# Minibinder interface with maleate cis-trans isomerase

The target is maleate cis-trans isomerase from an unclassified Beijerinckia.

Target sequence: MKFGCIAPSVIQLPWDLPALLPDEVQALTVTLNVRNGLPGEHERALDAMRRAADVLIDEGAKAIVVMGVPVAARRGFGPDRAALAALMAERGAIPIISSLAASALALAHAGAKHPLFITQYNAEVNAQIVAYCREAGVEAAGIVGLGASNAAQVNVLTVSDYDTLTKRALEEHPEADGIFLSARGNLLNLSRELAVSFQLPVIEQIKASVWWSLSQLGVARDIILEDRHHVRRTFKTAR

Starting binder sequence: MLSHDKFSLILLGDDFTDKELDLIEELFILYTEKNKVEEKIDEDDSEALEKELEKIEKKIKKVKSEFLENQKNNVVFF

Co-folded model of the target and the binder:
């Protein structure tokens, strides 16, 4: 069984995704080469999105996740869904979602009513994420970000930056009943460690995207609820 | 185009430079190695495996920086 991912850039591909896949599931990722500030880039981006969807359908994808948190957040929850529905209107009945919408659904599924949002982004993008998730029925307890405004600034962030920020923010938000990590790449292990340490559901957007895709494929695995019971051994634990 | 196990990467379009394609292939190899080391850590962690992971992640960050410079930092932010 196959699902597709559309990612705007190679550098921010969902590289952790294979670690989450059951043996019978394959992920097909199409990367766009869309760049900021070029004339006509919006039309090229729309054409690239159409071609990516066609390629994924031709390769046998039965569900599609579109990456790009700031793009989805800027649109808002309703318009984001409408834009993806319009993309698929001429392409059949394949389920399609943004990773941000999948993350909102995963937070609700995990029972997080007032999650703490930890992001890589600046204040403007963070405000858009909060408003987006509120429309989707998820009310943030708070939001803190690492302040990145571009891909280069994201690339220098470390797992330790996210760990330190999260722990500090939880002290200020004892009411938080979950954590949303709006970041890419190598945070899957951190999300698992935080979930065990704080006994809270921790949703990272790649995990949410895979969870939603498995559900659409009819795979009977719940990777959101399984995480809190599958810690085997860590280097630093003797418990 | 590039495929390992359960993950396939398709590069859309013909506007990648040869240098960009080399860097993409290097990233794919490094992440494949990373995933293998992480599987070993899940089975039986060790200080040697954690150091190996750290070396791989450092190389990944360097290749990503080089890719960003090659695209003159015009990569779409997400």
């Amino acid at each position: 069984m196959k699902f597709g991912c559309i990612a705007p850039s190679v550098i921010q591909l969902p590289w952790d995704l294979p670690a989450l896949l059951p043996d019978e599931v394959q992920a097909l990722t199409v990367t766009l080469n869309v760049r900021n500030g070029l004339p006509g880039e919006h039309e090229r981006a729309l054409d690239a999105m159409r071609r990516a969807a066609d390629v994924l359908i031709d390769e046998g994808a039965k569900a599609i996740v579109v990456m790009g948190v700031p793009v989805a957040a800027r649109r808002g929850f309703g318009p984001d869904r409408a834009a993806l529905a319009a993309l698929m209107a001429e392409r059949g009945a394949i389920p399609i979602i943004s990773s941000l919408a999948a993350s909102a659904l995963a937070l609700a599924h995990a029972g997080a009513k007032h999650p703490l949002f930890i992001t890589q982004y600046n204040a403007e993008v963070n405000a858009q994420i909060v408003a987006y998730c509120r429309e989707a029925g998820v009310e943030a307890a708070g939001i803190v970000g690492l302040g990145a405004s571009n891909a280069a600034q994201v690339n220098v962030l470390t797992v330790s930056d996210y760990d330190t920020l999260t722990k500090r923010a939880l002290e200020e938000h004892p009411e938080a009943d979950g954590i949303f990590l709006s970041a890419r790449g190598n945070l899957l292990n951190l999300s698992r460690e935080l979930a065990v340490s704080f006994q809270l559901p921790v949703i990272e957007q790649i995990k949410a995207s895979v969870w939603w895709s498995l559900s659409q494929l009819g795979v009977a695995r719940d990777i959101i609820l399984e995480d809190r019971h599958h810690v085997r051994r860590t280097f630093k634990t003797a418990r | 185009m590039l495929s390992h196990d359960k993950f396939s990467l398709i590069l859309l379009g013909d506007d990648f430079t040869d240098k960009e394609l080399d860097l993409i292939e290097e990233l794919f190899i490094l992440y494949t190695e990373k995933n293998k080391v992480e599987e070993k850590i899940d089975e039986d962690d060790s200080e040697a495996l954690e150091k190996e992971l750290e070396k791989i992640e450092k190389k990944i960050k360097k290749v990503k920086s080089e890719f960003l410079e090659n695209q003159k930092n015009n990569v779409v932010f997400f």

All structures and binding effects described here were computed, and none were measured.

## The C-terminal tail and the region after the strand

Trial 1 changed the binder's last residue, Phe78, to Leu, which was predicted to be harmless. Phe had rested against target Pro8, Gln12 and Arg184. Leu kept the contacts with Pro8 and Gln12, while its backbone hydrogen bonding moved from target Gln12 and Gln120 to Tyr121. An aromatic ring seemed dispensable here. The starting design remained the parent sequence, the best so far and the basis for the next trial.

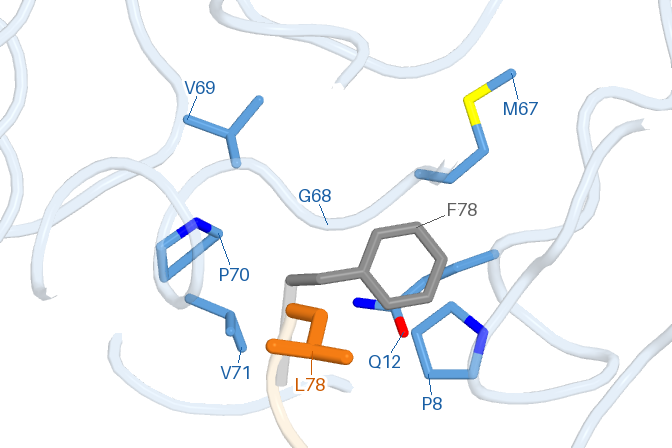
Phe78 to Leu near target Pro8, Gln12 and Pro70, with the old side chain gray, the new one orange and target residues blue. Dashes in these pictures mark polar contacts in a single prediction; a bond that most other predictions lack is treated as absent in the text.

In trial 2, binder Phe16 to Ala, predicted affinity fell. The ring, in the loop after the binder's strand, had lain against target Asn33, whereas Ala made no lasting contact. The hydrogen bond from neighboring binder Asp15 to Asn33 also disappeared, suggesting that the large side chain helped seat this loop. The replacement was dropped.

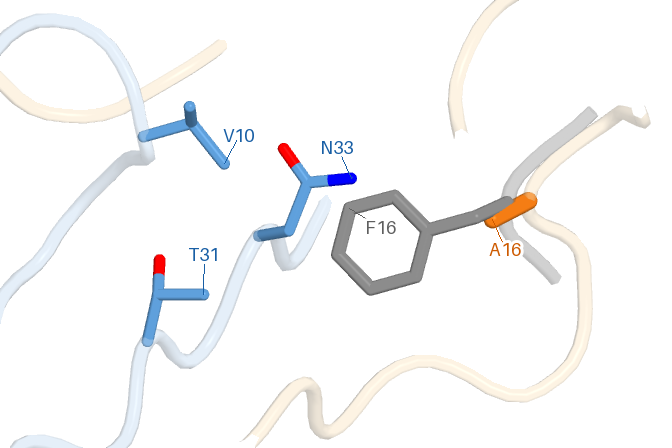
Phe16 to Ala, with target Val10, Thr31 and Asn33.

Trial 3, Glu20 to Ala in the binder's first helix, was predicted to impair binding and was not kept. Glu had formed a salt bridge with target Arg35, which a short, uncharged side chain cannot do. Binder Asp15 paired with Arg35 instead, but apparently did not make up for the missing Glu.

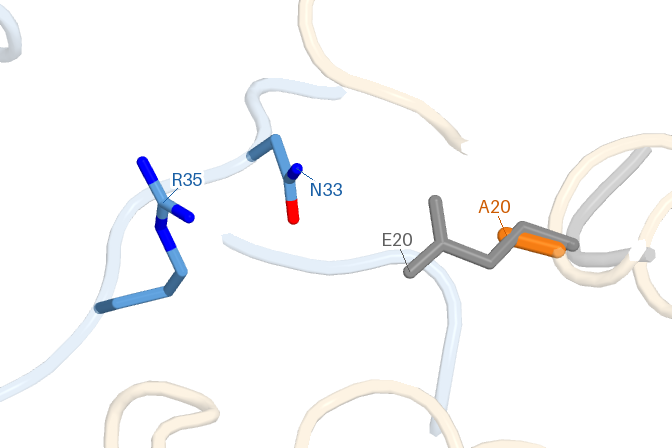
Glu20 to Ala beside target Asn33 and Arg35.

Trial 4 combined binder Phe16 to Ala with Val75 to Glu, and the calculation disfavored the pair. Val75, in the tail, had touched target Ala151 and hydrogen bonded through its backbone to target Asn36. Glu only grazed Asn36, and Ala16 again left target Asn33 with little contact. Since Ala16 was already disfavored alone, no separate cost could be assigned to Glu75. Neither was retained.

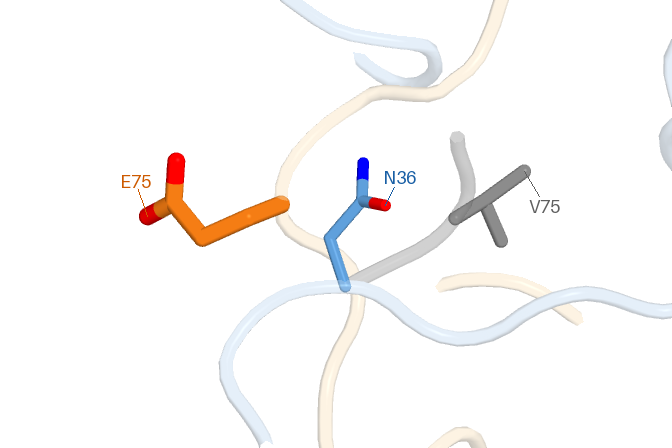
Val75 to Glu near target Asn36, with the old binder laid onto the new pose.

With binder Phe78 to Tyr in trial 5, predicted affinity stayed about level. The new ring lay against target Pro70 in place of Pro8, Gln12 and Arg184, and the backbone bonded to target Gln120 and Tyr121. The tail appeared able to settle in more than one way. The parent sequence kept Phe.

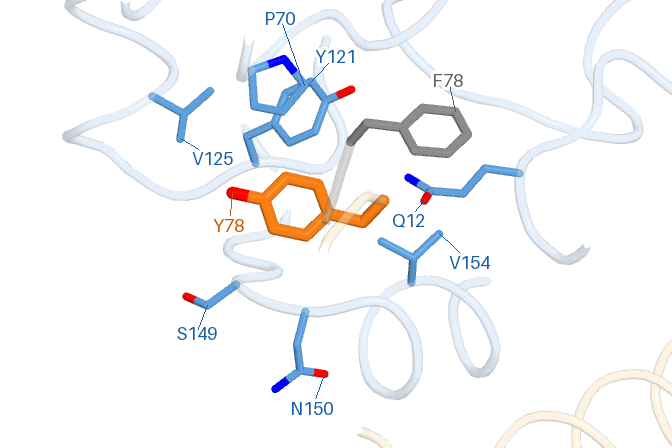
Phe78 to Tyr among target Gln12, Pro70, Tyr121 and Val154.

## The second helix and the loop before it

Trial 6 changed binder Asp44 to Glu and Glu47 to Gln, with no appreciable predicted effect, and neither was adopted. These positions, in the loop and early in the second helix, had no stable target contact before or after. Elsewhere, binder Asp15 took over from Glu20 as the partner of target Arg35. That exchange was tolerated here, so the lost bridge may not fully explain the result for Ala20.

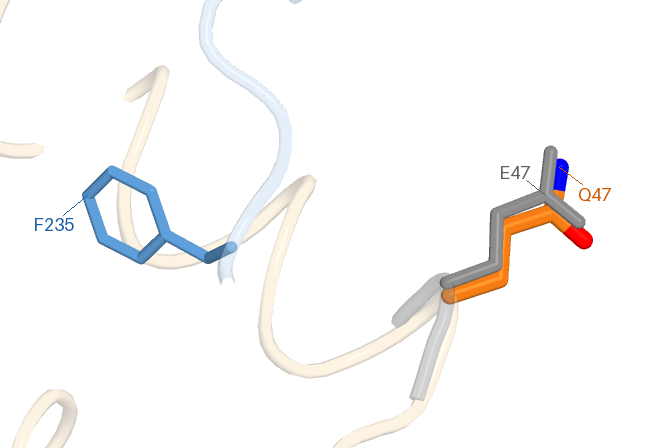
Glu47 to Gln, shown with target Phe235.

Binder Phe67 to Tyr, in trial 7, was predicted to be harmless. Both rings reached from the second helix to target Val10 and Ile11. The nonpolar contact survived and the added hydroxyl found no hydrogen bond on the target, which probably explains the tie. The parent sequence was unchanged.

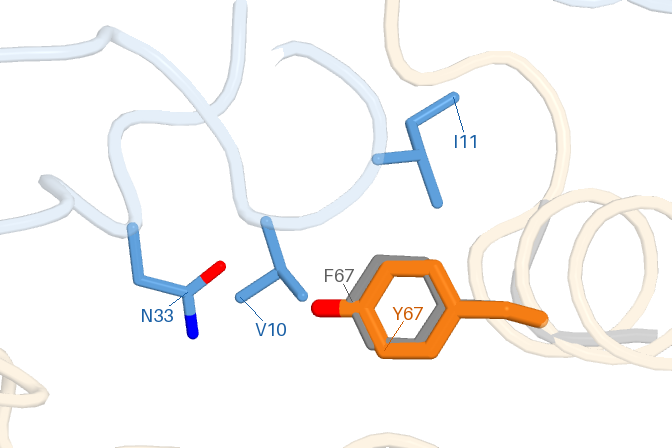
Phe67 to Tyr against target Val10, Ile11 and Asn33.

## The paired strand and nearby loops

Trial 8 joined binder Leu9 to Asn with Phe16 to Ala and was predicted to impair binding severely. Leu9, in the strand that pairs with the target's own, had packed against target Leu13 and Thr29. Asn still touched Leu13 and hydrogen bonded to target Thr31, but lost Thr29, while Ala16 scarcely reached target Asn33. The drop exceeded that for Ala16 alone, suggesting that a polar amide was a poor substitute for Leu in this partly nonpolar site, despite the new bond. Both were discarded.

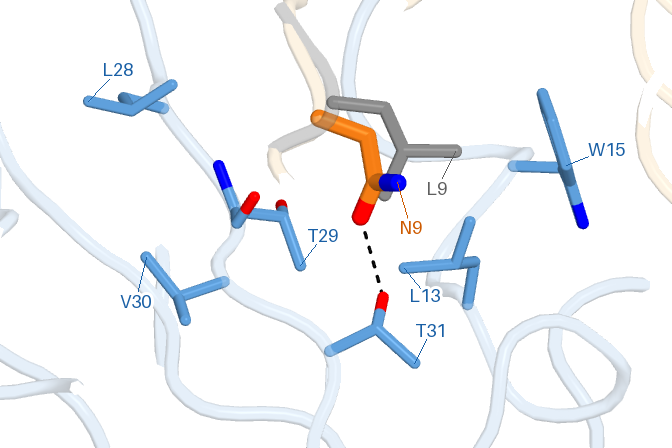
Leu9 to Asn, with target Leu13, Trp15, Thr29 and Thr31.

In trial 9, binder Phe78 to Ile left predicted binding essentially unchanged and was not carried forward. Ile only brushed target Pro70, giving up the packing and backbone hydrogen bonds that Phe had made. Together with the Leu and Tyr results, this implied that the terminal side chain mattered little.

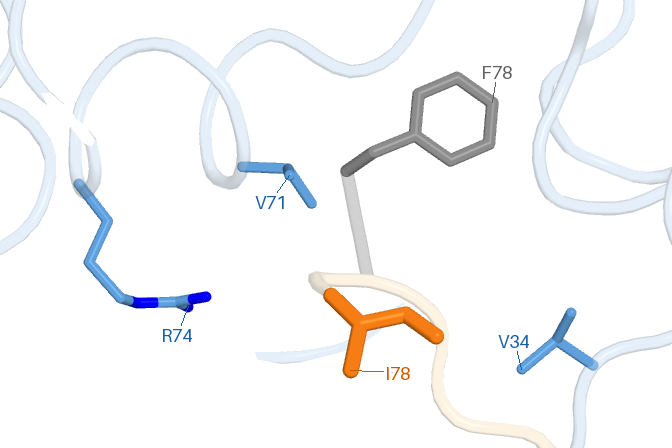
Phe78 to Ile with target Val34, Val71 and Arg74, the old binder laid onto the new pose.

Trial 10, binder Leu12 to Gln, was likewise neutral in the calculation. Just past the strand, Leu had nestled against target Val30 and the helix residues Ala48, Arg51 and Ala52. Gln made only faint contact with target Val30, Arg51 and Val55. The contacts do not explain why losing this packing cost so little. Leu stayed in the parent sequence.

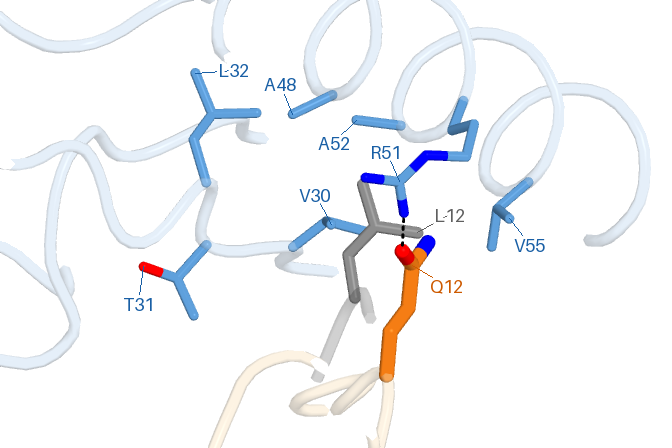
Leu12 to Gln near target Val30, Ala48, Arg51, Ala52 and Val55.

Trial 11 changed binder Phe7 to Ala and Ser8 to Arg, and predicted affinity fell. The Phe ring had covered target Trp15, Leu17, Pro18 and Thr29, of which Ala reached only Pro18. Arg8 preserved the backbone pairing with target Ala27 and Thr29, touched target Leu28 and formed a salt bridge with target Glu59, but also approached the like charge of target Lys2. Lost nonpolar packing was a plausible cause, although the replacements were not tested separately. Neither was kept.

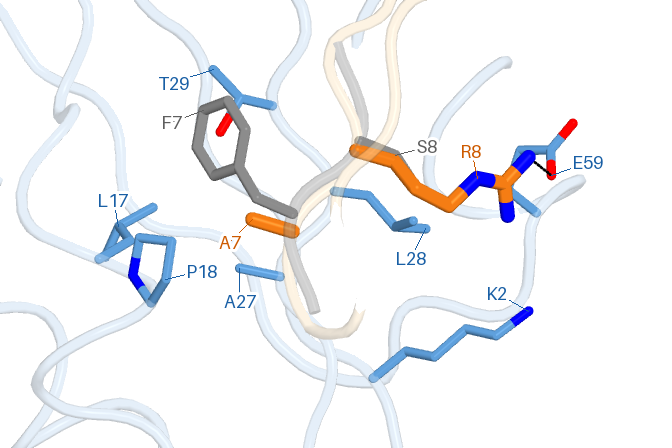
Phe7 to Ala and Ser8 to Arg, with target Lys2, Leu17, Pro18, Thr29 and Glu59.

## The strand and the helical faces

Trial 12 paired binder Phe7 to Tyr with Lys64 to Arg and was predicted to improve binding. Tyr kept a ring against target Leu17, Pro18 and Thr29, exchanged contact with target Trp15 for Ala27, and added a hydrogen bond to Thr29. In the second helix, Lys64 had simply packed against target Ile11 and Asn155. Arg hydrogen bonded to the Ile11 backbone and to Asn155, though it lay near the positive charge of target Arg184. Adding polar bonds while keeping side chain bulk may have helped at either site, and the credit could not be divided. Both replacements entered the parent sequence.

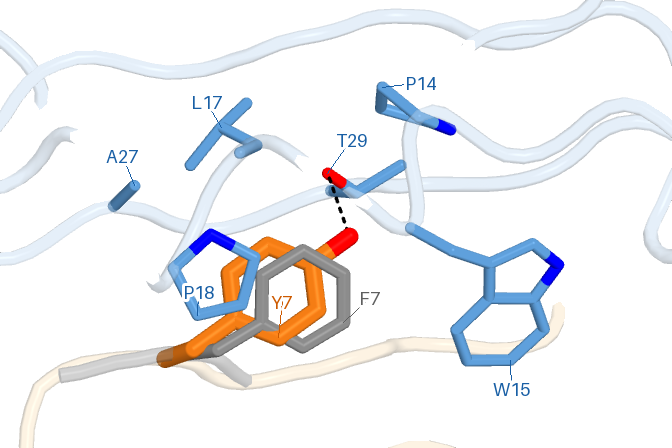
Phe7 to Tyr, with target Trp15, Leu17, Pro18, Ala27 and Thr29.

In trial 13, binder Tyr7 to Ser together with Tyr31 to Met was predicted to be harmful. Ser hardly reached target Leu17, Pro18 and Ala27, and the side chain hydrogen bond to target Thr29 was gone. Met31, in the first helix, still lay against target Trp15 as Tyr had. As with Ala7, the result was consistent with a need for a large ring at position 7, though Met31 could have contributed. The parent sequence kept both tyrosines.

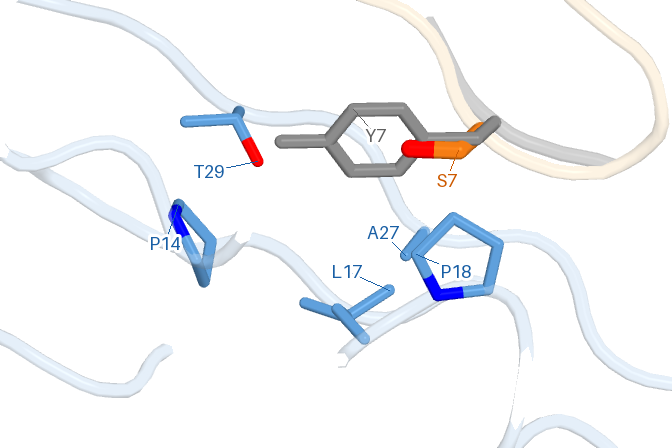
Tyr7 to Ser beside target Leu17, Pro18, Ala27 and Thr29.

Trial 14 changed binder Leu27 to Pro and Asn35 to Gly, and predicted affinity fell sharply. Position 27 still touched target Trp15, and position 35 had only marginal contacts in either form. Farther away, binder Arg64 lost its packing on target Ile11 and binder Gln71 its hydrogen bond to target Asn33. Both replacements lay in the first helix. Pro lacks the backbone NH that a helix needs and Gly adds flexibility, so a destabilized helix was a likely explanation. The pair was rejected.

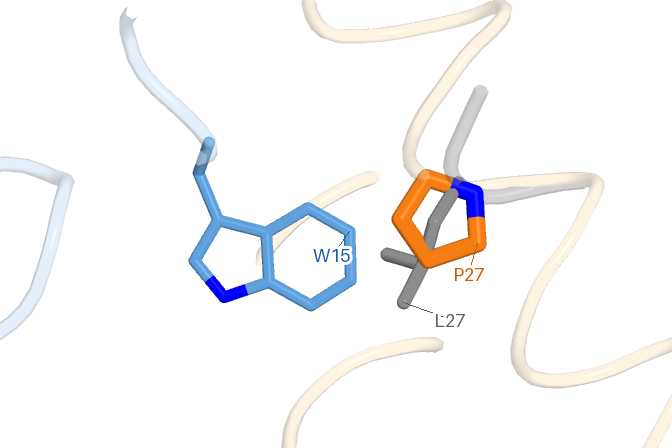
Leu27 to Pro at target Trp15, with the old binder laid onto the new pose.

Trial 15, Leu11 to Pro in the binder's strand, was favored by the calculation and was kept. Leu had only skimmed target Val10 and Thr31, and Pro only skimmed Thr31, so direct contacts did not explain the gain. Nearby, binder Lys6 gained contact with target Gln26 and binder Phe16 with target Leu32, while binder Ile10 and Leu12 lost some packing. Pro restricts the backbone and may have steadied the end of the strand in a suitable shape.

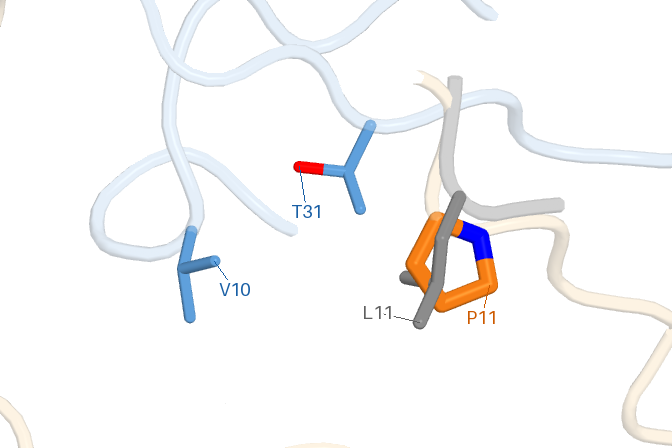
Leu11 to Pro next to target Val10 and Thr31.

## The final design and the target's preferences

The best design carried Phe7 to Tyr, Leu11 to Pro and Lys64 to Arg. It was predicted to bind far better than the starting design, and its interface was modelled with confidence.

Final binder sequence: MLSHDKYSLIPLGDDFTDKELDLIEELFILYTEKNKVEEKIDEDDSEALEKELEKIEKKIKKVRSEFLENQKNNVVFF

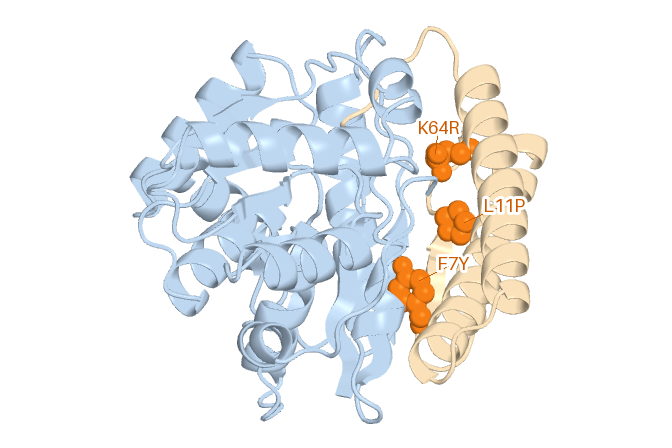
The whole final complex, with the target pale blue, the binder pale orange and side chains that differ from the start as orange spheres.

The predictions favor a binder strand that pairs through its backbone with target Ala27, Thr29 and Thr31. Along it, they favor an aromatic ring at binder position 7 over target Leu17 and Pro18, a nonpolar residue at 9 against target Leu13, and Pro at 11. Tyr7 was favored in combination with Arg64, which hydrogen bonded to target Asn155. Beyond the strand, they favor a bulky Phe16 near target Asn33 and Glu over Ala at binder position 20, although the salt bridge from Glu20 was absent from the final model.

Binder Leu27, Phe28 and Tyr31 presented a nonpolar helical face to target Trp15, and binder Phe67 and Leu68 did the same for target Val10 and Ile11, but their individual contributions were not established. Binder positions 12, 44, 47, 67 and 78 tolerated the replacements tried. The calculations argue against Ala at 16 or 20 and, on evidence from combined replacements, against small residues at 7, Asn at 9, and Pro with Gly inside the first helix.